# Edits to a minibinder against bacterial lysozyme

The target was a bacterial lysozyme.

Target sequence: MSPRPPGVAPPPGCTQTTRGSTMNTMTLSQQGIDWLKRVEGQRLQPYDDQTGKAITAWVPGATVGYGHLIVATEWKTLGRVITLEEAEALLRQDLAPFEATVRGCIGTTLTQCQFDALTILCFNIGGGSFKASSVVRMINRPQAPTSYASLQAAWMAWTRSQGKVMQGLVNRRAAEWRMYDSGSYAHW

Starting binder sequence: MTPEERRRYLERHLYGFARLVAEGRATPEDKAALLALFAPYLEPEFAEHLARLSPEGFVKGLHRWLRR

Here is the predicted structure of the unmutated complex.
């Protein structure tokens, strides 16, 4: 993790590392945020998550932005059409604990694209699952025994929703892996 | 039960609990019962994580899980 020599081009897709910036403050890049926005979908008008219909009064499933649950105490400030900027701010707020989880449990230096991919995975599978995952173990201890043939295999194992393998999650894991492995922010 | 029917069933119970939280009436027993309902479909580590959360955090976590 030495400093980059003068005149050496940065690797494609990722030029910043957790070591190359403030280690305890790395957050998703704008590319990572934009990737996640496309995957999570956007609604600027509050809606009922159960019915998909717009709402004008709080209900327990009230949702806005990029899947932000509006708790009852937030209704006074969020129970309206919000701006794109407000929706992104809510997404960044919702991401913060997952970013902290990745920073806290990954003991190796990460490139920005690796950090983005890990945080996006953590956001989707949950902090508890992420911490306990073979993905985290294999990154931290690449020489330790594991039941997976590769880090990619461990990553691709997180494809179940409600007890069943879901093709959408298979596709999402593959896109996240390309981000981690090659710095590709392409969509699927 | 189809996956869509299961999701709606789980959603109704989650958002019933969310109303109790909003009204200040949610009990630890309510949370435990809801977690037990979801448990067959959760990774064990995620279930342990959810169990440690505040009632609001618990609702937010399951809301996100249902959107997977």

All structures and binding changes came from computational prediction, and none was measured.

## V59I

The V59I edit was predicted to be deleterious relative to the starting design. In binder helix 4, valine and isoleucine both only grazed target Leu69. However, the binder lost hydrogen bonds from Arg67 to target Tyr47 and from Arg68 to the target Asn124 backbone, while its His63 switched from target Thr63 to Asp49. The extra bulk may have disturbed these contacts indirectly.

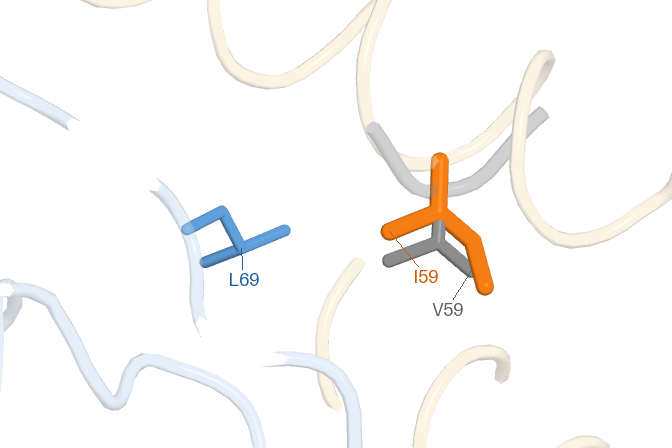
V59I beside target Leu69, with the old side chain gray, the new one orange and target residues blue. These views use one predicted model apiece and draw its polar contacts as dashes; the text counts only contacts that most of the models share.

## R67Y

With R67Y, the modelled interaction became far weaker. Arg67, in binder helix 4, had formed a salt bridge with target Asp49 and a hydrogen bond with target Tyr47. The variant could not be placed reliably, so its contacts were unknown, but losing the positive charge was a plausible cause.

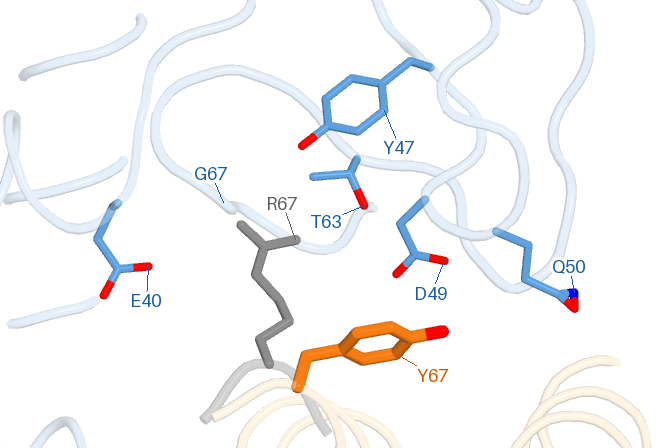
R67Y with target Tyr47, Asp49 and nearby residues.

## H63Y

The H63Y variant probably bound worse, according to the prediction. His63, in binder helix 4, had hydrogen-bonded to target Thr63 and rested against Leu69. Tyrosine lay against target Asp49 and Leu69 without that bond, and binder Phe46 and Arg67 lost their contacts with target Gly126 and Tyr47, respectively. The larger ring may have fitted less well.

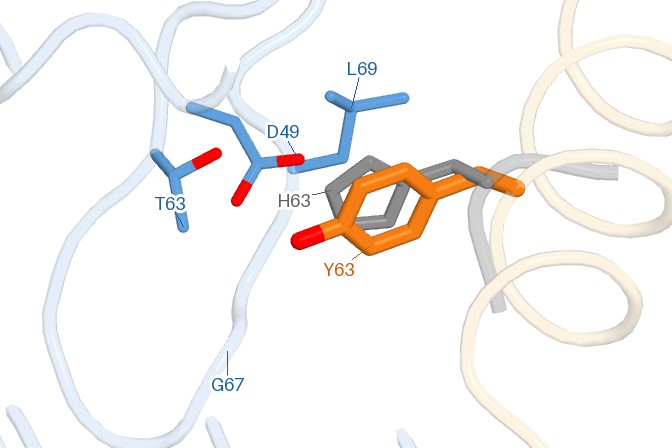
H63Y among target Asp49, Thr63, Gly67 and Leu69.

## F46E

F46E was predicted to stabilize the complex greatly, and this variant replaced the starting design as the current lead. Phe46, in binder helix 3, had rested on target Gly126. Glutamate kept that contact and added hydrogen bonds to the backbone of target Gly128 and Ser129. These residues lie near the start of a helix, where free backbone NH groups typically welcome a carboxylate. That pairing apparently outweighed losses elsewhere, including the bond from binder Arg67 to target Tyr47.

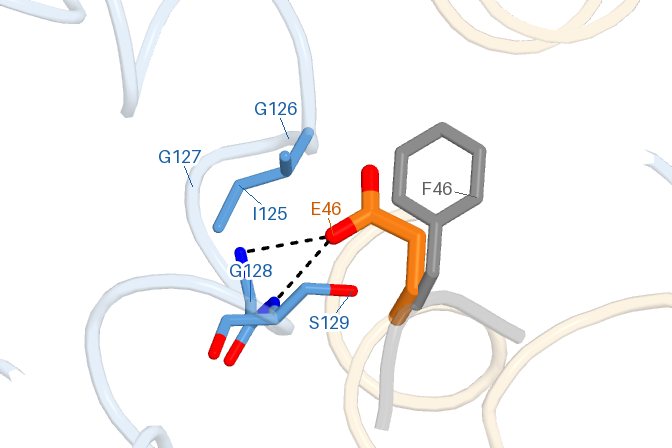
F46E beside the target segment from Ile125 to Ser129.

## F58L

Adding F58L was predicted to be beneficial, and the edit was carried forward with F46E. Neither side chain at this helix 4 position touched the target consistently. Binder His63 and Arg67 regained their hydrogen bonds to target Thr63 and Tyr47, respectively, while binder Lys60 lost contact with target Val71 and a salt bridge to Glu74. Leucine may have adjusted how the helix sat, although these mixed changes did not clearly explain the gain.

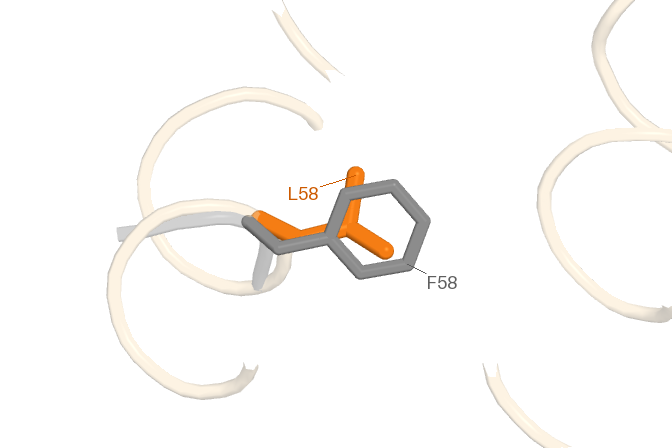
F58L, with no target residue near enough to be shown.

## E46L

The E46L variant was predicted to bind far worse than the current lead. Leucine only brushed target Ile125, Gly126 and Ser129, and its nonpolar side chain could not accept hydrogen bonds from the target backbone. This supported the inference that glutamate's advantage lay in those bonds.

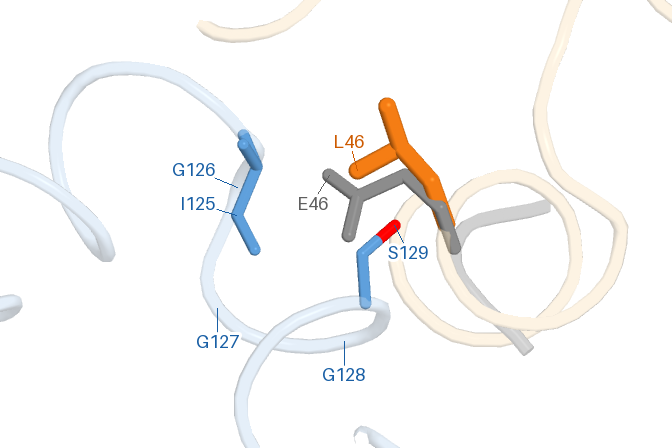
E46L next to target residues Ile125 through Ser129.

## R64D

R64D was predicted to destabilize the complex severely. Arg64, in binder helix 4, had lain against target Phe123, whereas the short aspartate made only a glancing contact with target Gly67. Binder His63 also lost its bond to target Thr63. Lost packing, perhaps compounded by placing a negative charge near target Asp94, could explain the result.

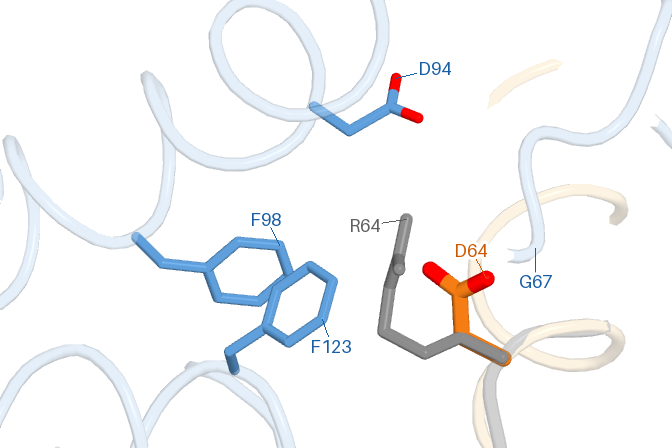
R64D with target Gly67, Asp94, Phe98 and Phe123.

## R67Q

The prediction for R67Q was strongly deleterious. As with tyrosine, no dependable binding arrangement emerged. Glutamine can form hydrogen bonds but cannot replace the salt bridge to target Asp49, so both variants suggested that binder position 67 depended on arginine's charge, its reach or both.

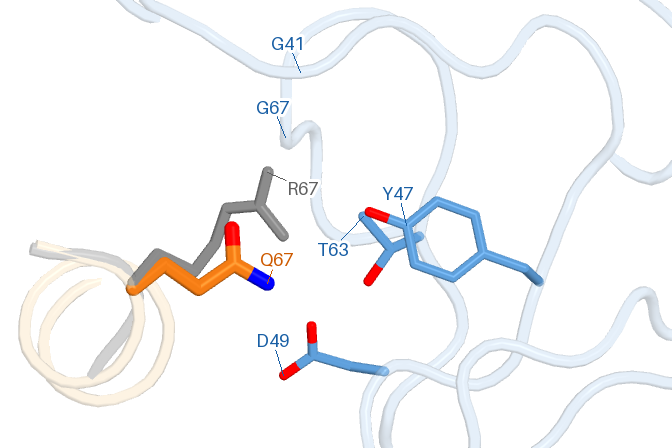
R67Q overlaid on the earlier design's pose, with target residues including Tyr47 and Asp49.

## R19Y

R19Y made the modelled interaction much weaker. Arg19, in binder helix 1, had rested against target Pro60. In the variant, the binder shifted and tyrosine met target Pro97 and Ala100 instead, while binder His63 and Trp65 came away from target Asp49 and Gln162, respectively. The penalty may therefore have reflected displacement of the wider interface.

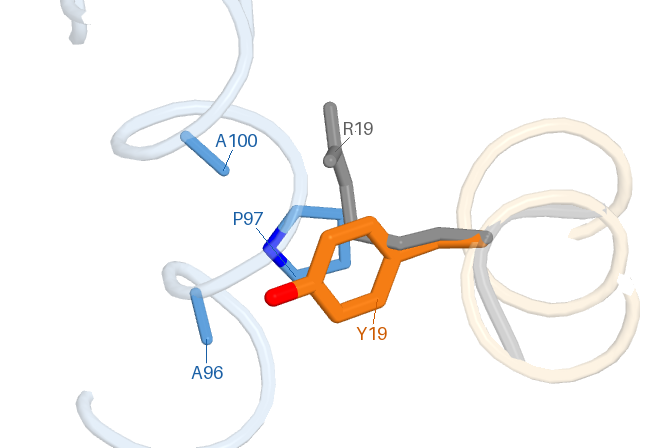
R19Y near target Ala96, Pro97 and Ala100, with the old binder overlaid on the new pose.

## R64H

R64H was predicted to be neutral and was not retained. Histidine preserved the packing against target Phe123 and added a hydrogen bond to its backbone, with some packing gained and lost elsewhere. Taken with R64D, this suggested that contact with target Phe123 mattered more than a full positive charge.

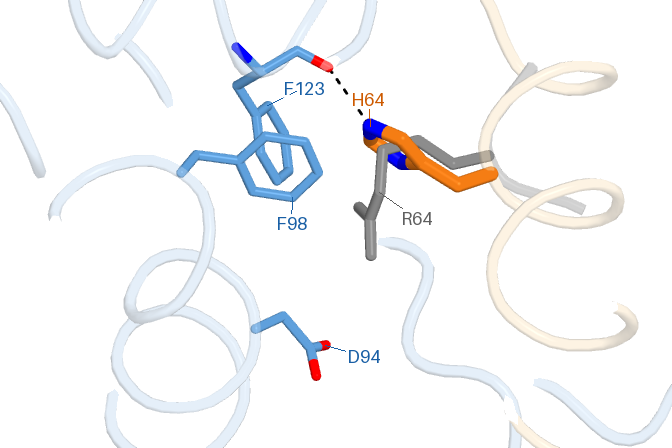
R64H beside target Asp94, Phe98 and Phe123.

## E45R

Predicted binding was far worse with E45R. Glu45, in binder helix 3, had lain against target Ala132, but arginine found no lasting partner. The binder shifted, and its His63 lost contact with target Asp49. Either the reversed charge or the longer side chain could have been responsible, as the contacts showed no specific repulsion.

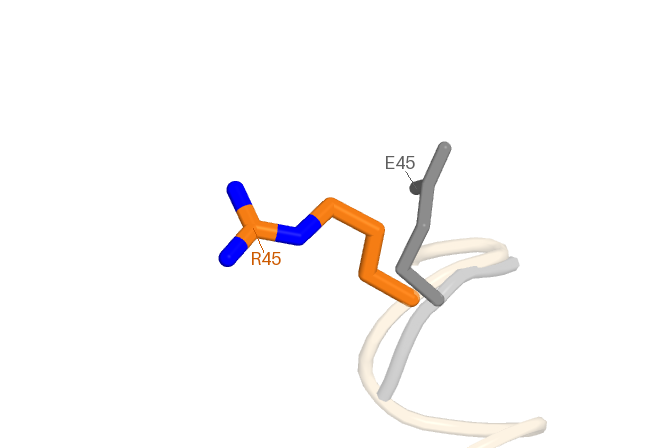
E45R with the old binder overlaid on the new pose and no target residue near enough to be shown.

## W65H

The W65H edit left the modelled interaction about as strong as before, and the current lead stood. Trp65, in binder helix 4, had leaned on target Gln162, whereas histidine made no persistent target contact. The large ring's packing therefore appeared dispensable.

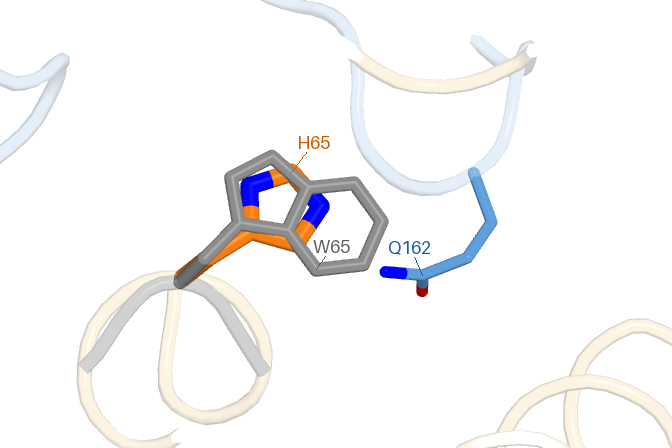
W65H near target Gln162.

## E46H

E46H was predicted to destabilize the complex. Histidine stayed against target Gly126 but lost the backbone hydrogen bonds to Gly128 and Ser129. Its penalty was smaller than leucine's, yet polarity alone seemed insufficient to replace the carboxylate.

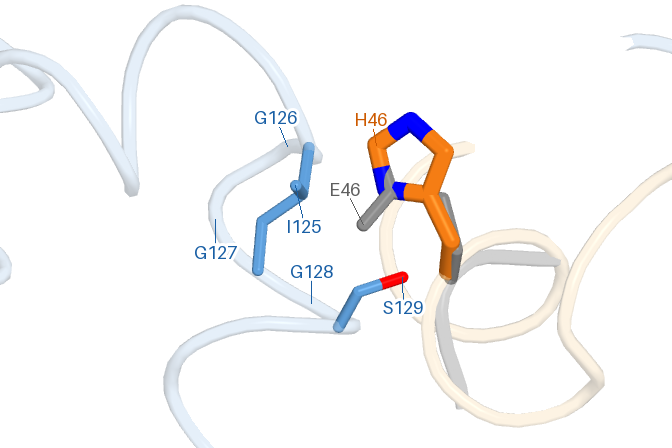
E46H alongside target residues Ile125 through Ser129.

## E11K

The modelled interaction grew stronger with E11K, which joined F46E and F58L in the current lead. Glu11, in binder helix 1, had placed a negative charge near target Asp49. Lysine instead formed a salt bridge with that residue and a hydrogen bond to its backbone, plausibly turning repulsion into attraction. Elsewhere, binder Pro3 and Arg6 gained contacts with target Gln162 as binder Trp65 lost its own, and binder Arg64 bonded to the target Gly67 backbone.

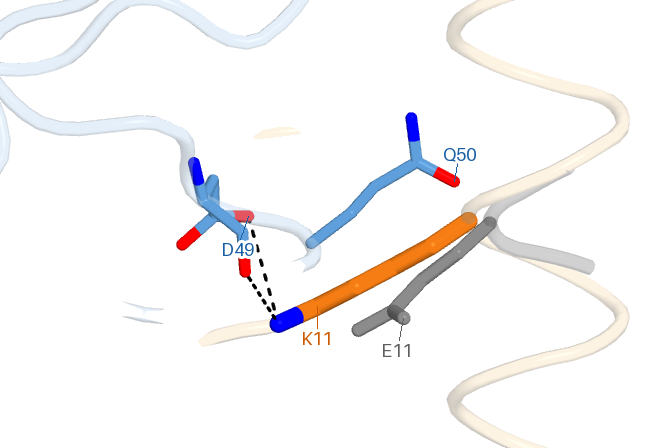
E11K with target Asp49 and Gln50.

## E45D

The E45D variant was predicted to bind about as well as the current lead and was not adopted. Aspartate kept both the negative charge and the contact with target Ala132, suggesting that either acidic side chain suited this position.

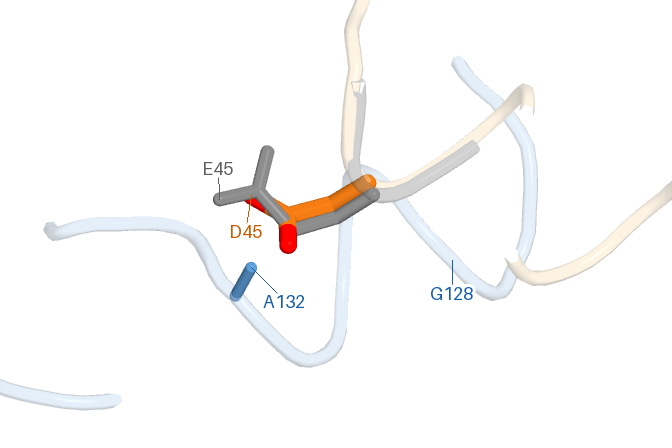
E45D near target Gly128 and Ala132.

## A18G

A18G had a neutral predicted effect and was not carried forward. Ala18, in binder helix 1, had only skimmed target Pro60, and glycine made similarly faint contact with target Trp58 and Pro60. A salt bridge appeared between binder Arg64 and target Asp94 without an evident net benefit.

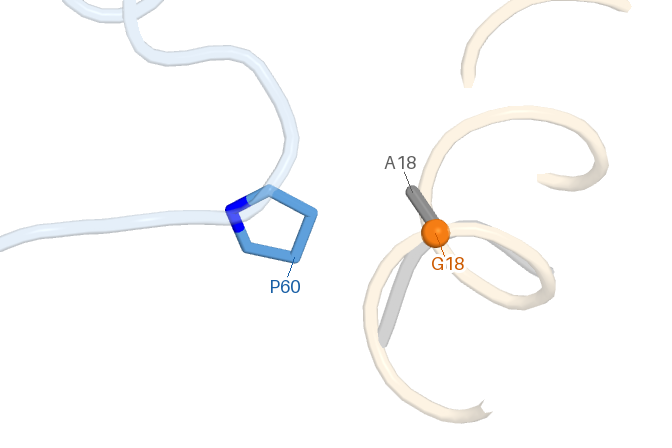
A18G beside target Pro60.

## Final design and interface preferences

The best design combined E11K, F46E and F58L and was predicted to bind far better than the starting design.

Final binder sequence: MTPEERRRYLKRHLYGFARLVAEGRATPEDKAALLALFAPYLEPEEAEHLARLSPEGLVKGLHRWLRR

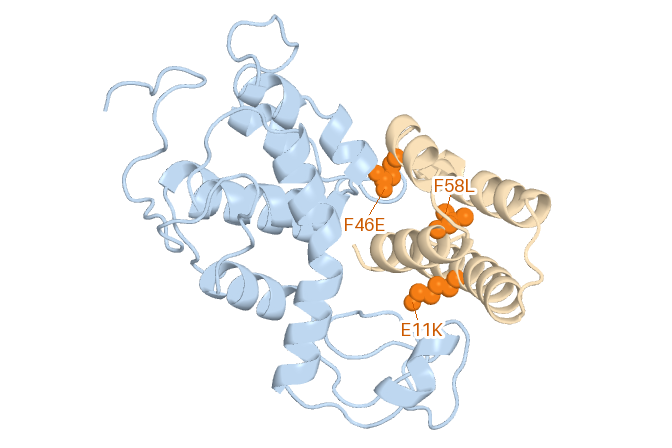
The final complex, with the target pale blue, the binder pale orange and the E11K, F46E and F58L side chains as orange spheres.

The predictions favored complementary polar groups at two target sites. At the loop containing target Tyr47 and Asp49, they favored positive charge from binder Lys11 and Arg67. Binder Tyr15, which was never varied, also bonded to target Asp49, and binder His63, bonded to target Thr63, was probably preferable to tyrosine. At the start of the helix containing target Gly128 and Ser129, they favored glutamate at binder position 46, apparently as an acceptor of backbone hydrogen bonds.

Elsewhere on the binder, the predictions favored either acidic residue at 45, arginine or histidine at 64 against target Phe123, arginine over tyrosine at 19, and leucine over phenylalanine at 58. Positions 18 and 65 tolerated the smaller residues tried. The binder choices to avoid for predicted affinity were negative charge at 11 or 64, uncharged replacements at 67, hydrophobic residues or histidine at 46, arginine at 45 and isoleucine at 59.